The target is a bacterial acyl carrier protein, one of the small, acidic helical proteins that carry growing acyl chains on a cofactor attached to a conserved serine. The binder is a nanobody, a single antibody domain that reaches its target mainly through three loops, CDR1, CDR2 and CDR3. Residues in both chains are numbered sequentially along the sequences shown.

Target sequence: MNSREKIRHFVVDNFLFGEDSSLKWDTSFLDDGIVDSTGILELVAFLESEFGVRIADDELVPDNLDSINKVARFIDRKLGGEPLQLSPSLMIA

Starting nanobody sequence: QVQLVETGGGLVQAGGSLRLSCVASGGTSSIYQMGWFRQAPGKERDFVAGINFESGNLYYQDSVKGRFTISRDNAKNTVYLQMNSLKPEDTAVYYCKAKLLLLSGGVTAVHVWGRGTLVTVSS

Structure prediction before any mutation:
């Protein structure tokens, strides 16, 4: 299961009671009330455990955490090696 | 320790109504979600309805939408399930569940279940 699928599965099971009909890859967690301020703490604990990363307090920002896609990109950056080039495709979402 | 007690189950005719209550007691300040699940004989336990305490968002399984309503009183630690237009396929043991978030030394999710209350819907 890739990073996005692991993150989606966790969000659905832990915040949506298994009901995934309204959750899209770019759905805002904050705007839709899916992951509230308490839930962010649980999400961060999951990410640190599942992916073996450390997330600093100053990284707890919507640009990193406010959708499945944003979380997945953030985790991929923390796990990735040195980039060979910046991809213009990140500018589309 | 948090404890959950369900009440309100019983025998009802098809088309009838029941109201279930779930009262949480003990160290309840850490509860941030509560919900109802049900288990029919020979079936797995299924989600029915849930409420997030901070956002106020309500969630329902498709088969109960429009018939069941989850609600919470102003005390914040009691939830209700109003079940209208009951069908024989709603017959099950109904369980209350609470999800707690413990912040001591890290972040730990804890799940607490009630003992269940039997709902029987006769045809």
């Amino acid at each position: 299961m890739n990073s996005r699928e692991k993150i989606r599965h966790f969000v659905v099971d832990n915040f949506l009671f298994g009901e995934d009909s309204s959750l899209k890859w770019d759905t805002s967690f904050l705007d839709d009330g899916i992951v509230d301020s308490t839930g962010i703490l649980e999400l961060v604990a999951f990410l640190e455990s599942e992916f073996g990363v450390r997330i600093a307090d100053d990284e707890l920002v919507p640009d990193n955490l406010d959708s499945i896609n944003k979380v997945a990109r953030f985790i991929d950056r923390k796990l990735g090696g040195e980039p060979l080039q910046l991809s213009p495709s990140l500018m589309i979402a | 320790q948090v404890q959950l007690v369900e009440t309100g189950g019983g025998l009802v005719q098809a088309g009838g109504s029941l109201r279930l209550s779930c009262v949480a007691s003990g160290g309840t300040s850490s509860i941030y979600q509560m919900g109802w699940f049900r288990q029919a004989p020979g079936k797995e336990r299924d989600f029915v309805a849930g409420i997030n305490f901070e956002s106020g968002n309500l969630y329902y399984q498709d088969s109960v939408k429009g018939r069941f309503t989850i609600s919470r009183d102003n005390a914040k630690n009691t939830v209700y399930l109003q079940m209208n237009s009951l069908k024989p396929e709603d017959t099950a043991v109904y369980y209350c569940k609470a999800k707690l978030l413990l912040l001591s030394g890290g972040v730990t999710a804890v799940h607490v279940w009630g003992r269940g209350t039997l709902v029987t819907v006769s045809s």

The site combines greasy and acidic surface. The target's Phe15, Leu16 and Phe17 offer hydrophobic contacts, while Glu19, Asp32, Asp36 and Glu42 bring negative charge. Between them runs a loop, Gly33 to Asp36, leading into a helix that carries Thr38, Gly39, Leu41 and Glu42. In the starting model, CDR1 and CDR2 of the nanobody cover the Phe17 side and the loop, and CDR3 lies along the helix. The structures and the effects described here are all computed, and no experiment has confirmed any of them.

## Variant 1: Q33F and L103D

This variant carries two mutations, Q33F in CDR1 and L103D in CDR3. Predicted affinity decreases sharply, so the starting design remains the running best. There, the binder's Gln33 rests against the target's Phe17, and Leu103 makes only a slight contact with Leu41. The variant yields no reliable model of the complex, so its new contacts can't be read. One likely factor is the acidic Asp103, placed near a hydrophobic leucine and close to the target's Glu42, but the pair doesn't show which mutation does the harm.

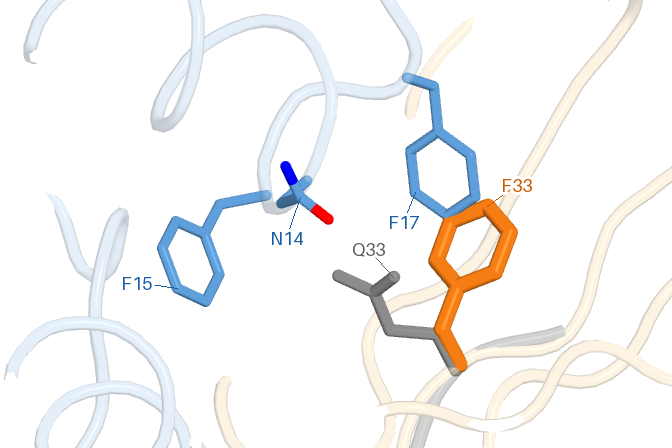
Q33F laid onto the earlier design's pose, with the old side chain in gray, the new one in orange and the target's Asn14, Phe15 and Phe17 in blue. Throughout, dashed lines are the polar contacts of just the one model drawn; some don't hold up in repeat predictions, and the text doesn't count them.

## Variant 2: N57S and L103F

Here N57S in CDR2 is combined with L103F in CDR3. The calculation disfavors the pair, by a plain margin, and the starting design stays in place. The binder's Asn57 side chain hydrogen-bonds to the backbone of the target's Asp32 and Gly33, while Leu103 only grazes Leu41. No trustworthy pose comes out for the variant. Serine is shorter than asparagine and may not reach the same backbone, though the larger Phe103 could equally be at fault.

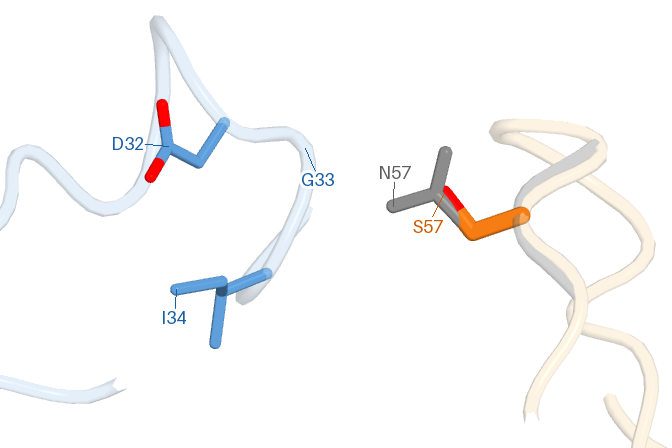
N57S laid onto the earlier design's pose, with the target's Asp32, Gly33 and Ile34.

## Variant 3: S55T and L101D

The mutations are S55T in CDR2 and L101D in CDR3. Together they are expected to make a much weaker binder, and neither is kept. Ser55 sits lightly against the target's Gly33 and Asp36. Leu101 has more to lose, since it lies against Thr38 and Glu42 on the helix. The model of the variant is too uncertain to show replacement contacts. An aspartate at 101 would put negative charge beside Glu42, a probable source of repulsion, but S55T is not tested separately.

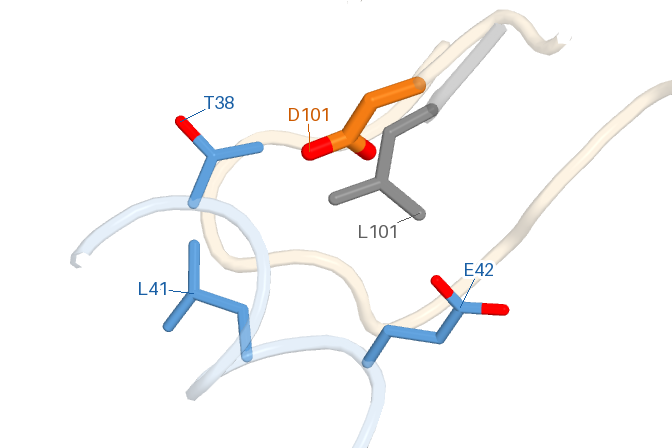
L101D laid onto the earlier design's pose, with the target's Thr38, Leu41 and Glu42.

## Variant 4: L103Q and V107A

Both mutations fall in CDR3: L103Q and V107A. The variant ranks far lower than the starting design, which is still the running best. Val107 of the binder touches the target's Leu41, Glu42 and Ala45, and Leu103 brushes Leu41. Once both are changed, the interface is no longer predicted with confidence. The plainest inference is a loss of hydrophobic surface, since alanine is smaller than valine and glutamine is more polar than leucine. How the cost divides between them is unknown.

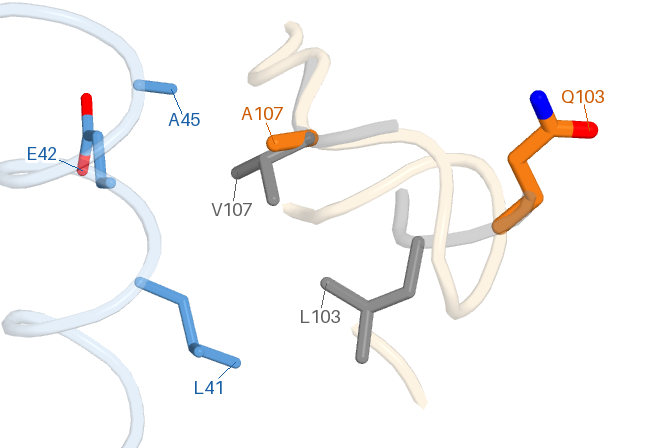
V107A and L103Q laid onto the earlier design's pose, with the target's Leu41, Glu42 and Ala45.

## Variant 5: Y59S

A single mutation, Y59S in CDR2, is tested here. Predicted affinity falls by a large margin, and the tyrosine stays. In the running best, Tyr59 lies against the target's Leu16 and Phe17. The serine variant gives no dependable pose. Because nothing else changes, the loss can be assigned to this position: serine is small and polar, and probably can't replace the broad aromatic contact that tyrosine makes with these two hydrophobic residues.

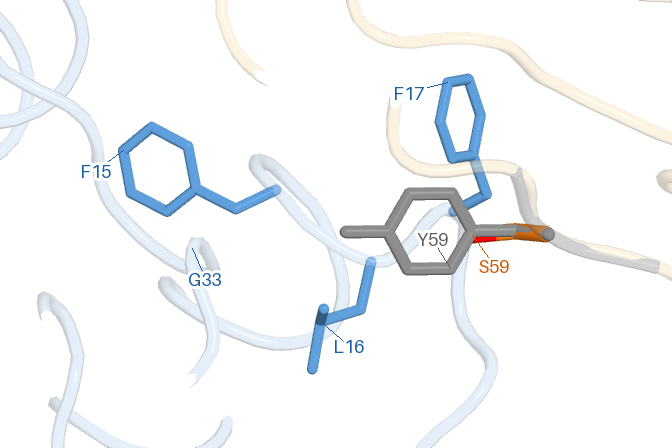
Y59S laid onto the earlier design's pose, with the target's Phe15, Leu16, Phe17 and Gly33.

## Variant 6: E54H

E54H, also in CDR2, is the only mutation. The variant is expected to be a stronger binder, and it becomes the running best. Glu54 of the starting design touches the target's Asp36, an uneasy pairing of two acids, while hydrogen-bonding to Ser37 and Thr38. His54 gives up those two hydrogen bonds, gains one to Asp36, and touches both Asp36 and Thr38. Removing a negative charge next to Asp36 is the likely benefit.

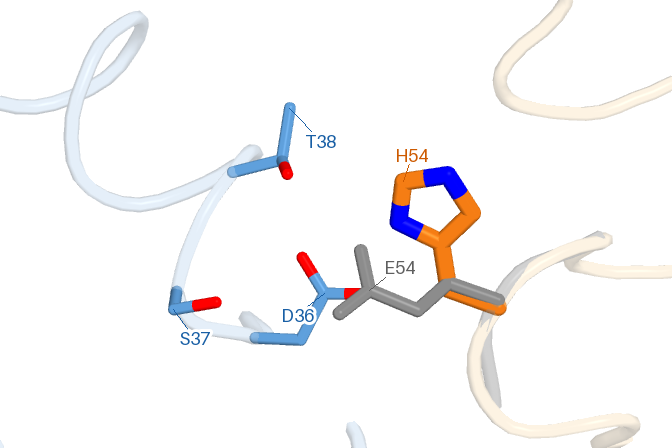
E54H, with the target's Asp36, Ser37 and Thr38.

## Variant 7: G50S and H54W

Two CDR2 mutations are added to the running best: G50S and H54W. The calculation strongly disfavors them, so Gly50 and His54 are retained. Gly50 lies at the margin of the contact with the target's Phe17, whereas His54 hydrogen-bonds to Asp36 and also touches Thr38. The variant's pose is unreliable. Tryptophan is much bulkier than histidine and may not fit in the same space, but the added side chain at position 50 could also contribute.

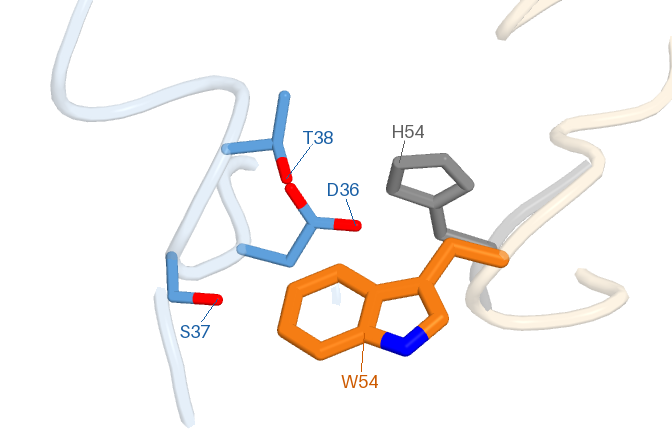
H54W laid onto the earlier design's pose, with the target's Asp36, Ser37 and Thr38.

## Variant 8: I51N

This variant changes one CDR2 residue, I51N. It ranks far below the running best, which is unchanged. Ile51 has only a marginal contact with the target's Phe17, and with asparagine in its place the complex is not modelled confidently. So slight a contact doesn't explain so large a predicted loss. Swapping a hydrophobic side chain for a polar one may disturb the nanobody's own loop, but the contacts can't confirm that.

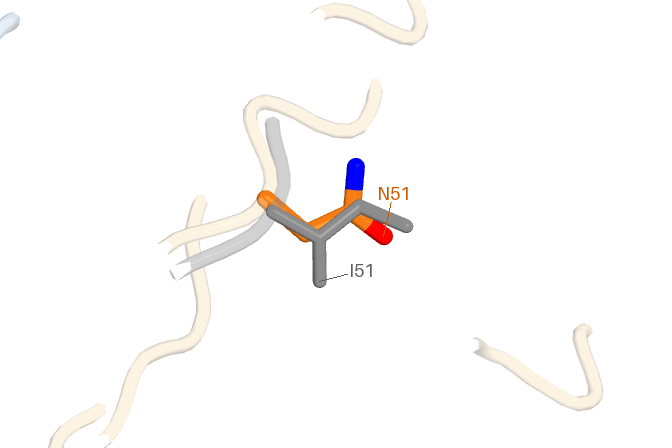
I51N, with no target residue close enough to be drawn.

## Variant 9: Y32R and H54E

Y32R in CDR1 is paired with H54E, which restores the original glutamate in CDR2. Predicted affinity stays about level, and the running best keeps its Tyr32 and His54. Tyr32 touches the target's Phe15, Asp36, Thr38 and Gly39 and hydrogen-bonds to Asp36. Arg32 keeps only a hydrogen bond to Thr38. Glu54 again sits by Asp36, now hydrogen-bonded to Ser37, and the binder's Gln33 gains a hydrogen bond to the backbone of Asn14. Gains and losses seem to balance, but the pair hides each mutation's own effect.

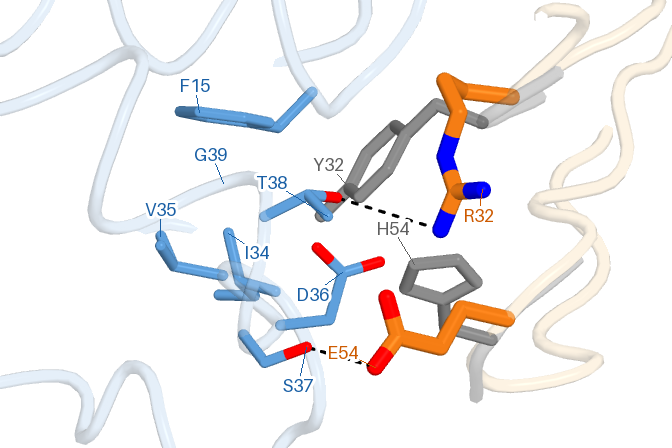
Y32R and H54E, with the target's Phe15, Ile34, Val35, Asp36, Ser37, Thr38 and Gly39.

## Variant 10: L103R and V107S

The two CDR3 mutations are L103R and V107S. A much weaker binder is expected, and both original residues stay. Val107 rests on the target's Leu41 and Glu42, with Leu103 just reaching Leu41. No firm pose emerges for the variant. Arginine brings a positive charge that might have suited Glu42, yet the pair still fares badly. Replacing two hydrophobic side chains with polar ones beside Leu41 is a reasonable explanation, with the blame still shared.

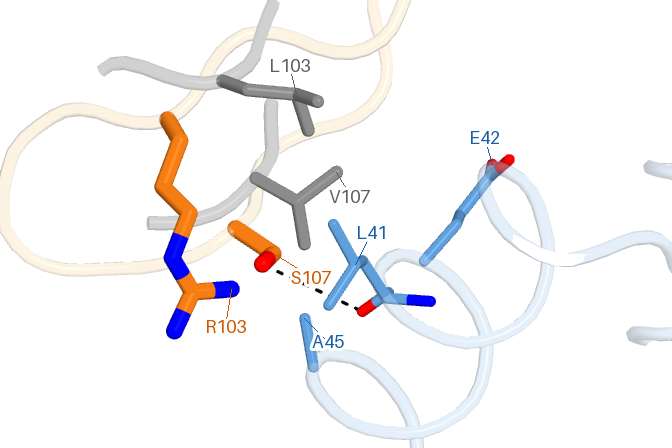
V107S and L103R, with the target's Leu41, Glu42 and Ala45.

## Variant 11: L101I and T108V

CDR3 changes at two positions, L101I and T108V. The variant is favored by the calculation and becomes the running best. Leu101 touches the target's Thr38 and Glu42, while Ile101 retains only Thr38. Residue 108 has no lasting contact with the target either before or after. The contacts therefore don't account for the predicted gain, and the credit can't be divided between the two mutations.

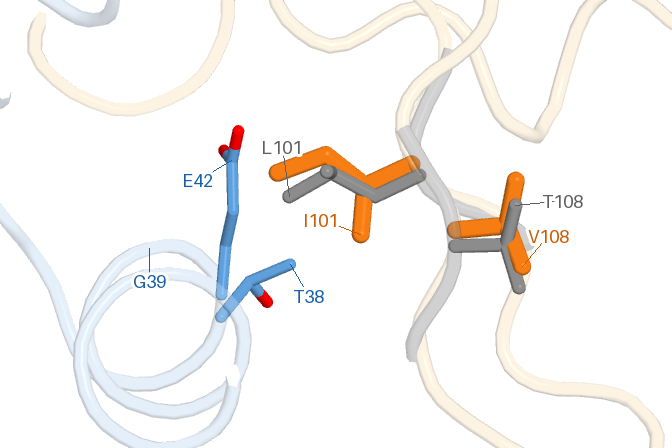
L101I and T108V, with the target's Thr38, Gly39 and Glu42.

## Variant 12: M34I and N52I

M34I in CDR1 comes together with N52I in CDR2. Predicted affinity increases again, and both mutations are carried forward. Position 34 grazes the target's Phe17 before and after. Position 52 changes more: Asn52 has no steady contact, whereas Ile52 lies against Phe17. Elsewhere, Tyr32 gains a hydrogen bond to the backbone of Asp36 but leaves Thr38, Gln33 loses one to the backbone of Phe15, and His54 trades its hydrogen bond to Asp36 for contacts with Gly33 and Val35. The new hydrophobic contact at Phe17 is the likeliest help, though M34I may contribute.

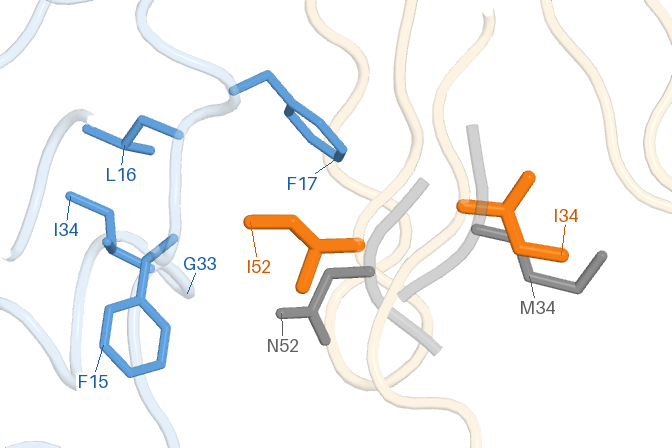
N52I and M34I, with the target's Phe15, Leu16, Phe17, Gly33 and Ile34.

## Variant 13: Y32R and K99R

Y32R in CDR1 is tried with K99R in CDR3. The variant ranks far lower, leaving Tyr32 and Lys99 in the running best. Tyr32 touches the target's Phe15, Asp36 and Gly39 and hydrogen-bonds to Asp36, but Arg32 makes only faint contact with Asp36 and Thr38. Arg99 keeps the lysine's salt bridge with Glu42 and its hydrogen bond to the backbone of Asn14, while adding contacts with Asn14 and Phe15. The lost tyrosine contacts are the more visible deficit, although two mutations are involved.

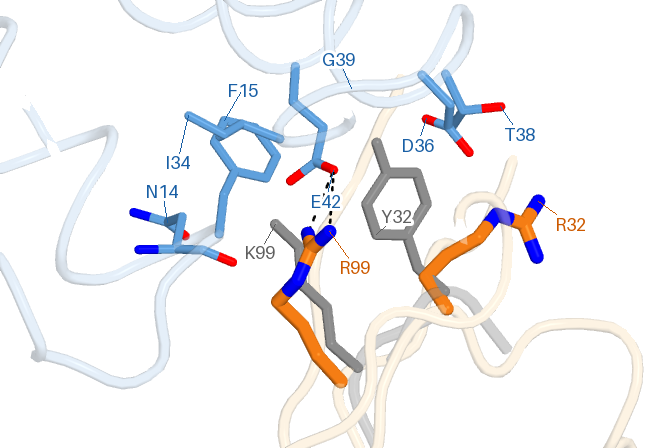
Y32R and K99R, with the target's Asn14, Phe15, Ile34, Asp36, Thr38, Gly39 and Glu42.

## Variant 14: K99R

K99R is now made alone. It is expected to be a weaker binder, by a plain margin, and lysine remains. Arg99 preserves both the salt bridge with the target's Glu42 and the hydrogen bond to the backbone of Asn14, and it adds a hydrogen bond to Asn14 itself. The binder's Tyr59, Ile101 and Leu103 also pick up contacts, with Glu19, Glu42 and Leu41 respectively. None of this explains the predicted loss: the charge is the same and the contacts are, if anything, more numerous.

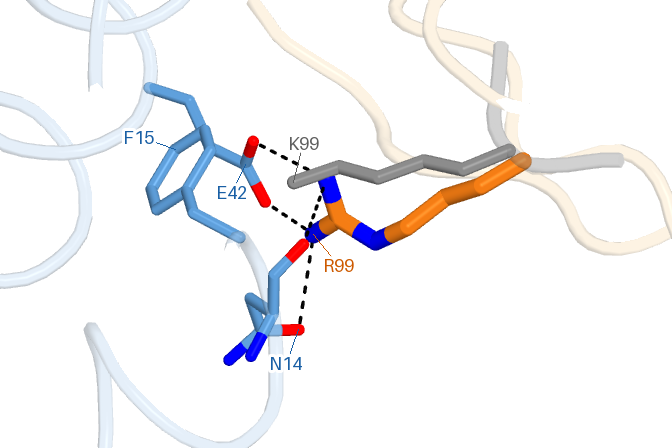
K99R, with the target's Asn14, Phe15 and Glu42.

## Variant 15: I101L

One mutation, I101L, returns CDR3 position 101 to its original leucine. Predicted affinity drops steeply, and isoleucine is kept. Ile101 sits against the target's Thr38, and with leucine the model loses confidence in the pose. The two side chains are equally hydrophobic and nearly equal in size, differing mainly in where they branch. Shape may therefore matter here, but the contacts don't show why the effect is so large.

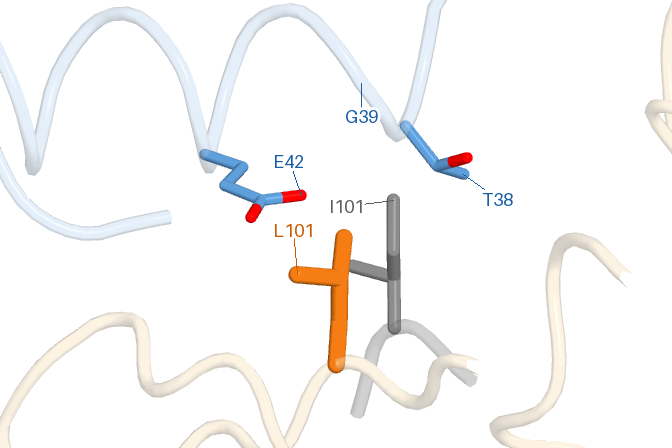
I101L, with the target's Thr38, Gly39 and Glu42.

## Variant 16: I101L and V107P

I101L returns, joined by V107P, also in CDR3. The calculation disfavors this variant by a wide margin, and the running best stands. Ile101 touches the target's Thr38, and Val107 touches Leu41 and Glu42. No dependable pose is found for the variant. I101L alone already carries a large predicted penalty, so the separate effect of proline, a rigid residue that may reshape the loop, can't be judged.

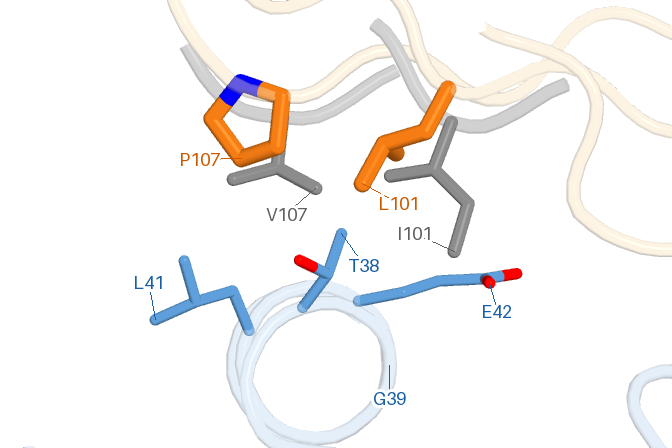
V107P and I101L laid onto the earlier design's pose, with the target's Thr38, Gly39, Leu41 and Glu42.

## The final design

The overall best is the design from variant 12. It differs from the start by M34I, N52I, E54H, L101I and T108V, and is predicted to bind far better, with a confidently modelled interface.

Final nanobody sequence: QVQLVETGGGLVQAGGSLRLSCVASGGTSSIYQIGWFRQAPGKERDFVAGIIFHSGNLYYQDSVKGRFTISRDNAKNTVYLQMNSLKPEDTAVYYCKAKLILLSGGVVAVHVWGRGTLVTVSS

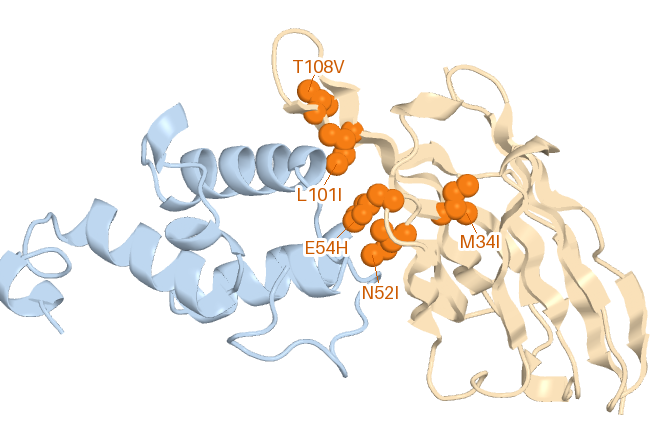
The whole final complex, with the target in pale blue, the binder in pale orange and the side chains that differ from the start as orange spheres.

## What this target wants from a binder

The predictions favor hydrophobic and aromatic side chains around the target's Leu16 and Phe17. Tyr59 has the clearest support, since changing it alone to serine is costly. Ile52 adds to this patch, though it arrived with M34I. Ile51 also looks worth keeping, despite its slight contact.

Facing the target's Asp36, a neutral or mildly basic side chain such as His54 is favored over an acid. Bulk seems risky there, although tryptophan was tried only alongside G50S. Tyr32 is the safer choice in CDR1: arginine gives up most of its contacts, and both tests of it included a second mutation. Asn57, which reaches the backbone of Asp32 and Gly33, is best left alone, with the caution that N57S was also tested only in a pair.

Along the helix, Lys99 pairs with Glu42, and arginine is predicted to be worse despite carrying the same charge. Position 101 favors isoleucine over leucine in the later design, and aspartate did badly there in a pair. Leu103 and Val107 are best kept hydrophobic. Every replacement at either position lowered the predicted affinity, but always in company, so their individual weight remains open.

The main things to avoid are added acids near Asp36 and Glu42, and small or polar replacements where the binder meets Leu16, Phe17 and Leu41. Contact counts alone are a poor guide, as K99R shows.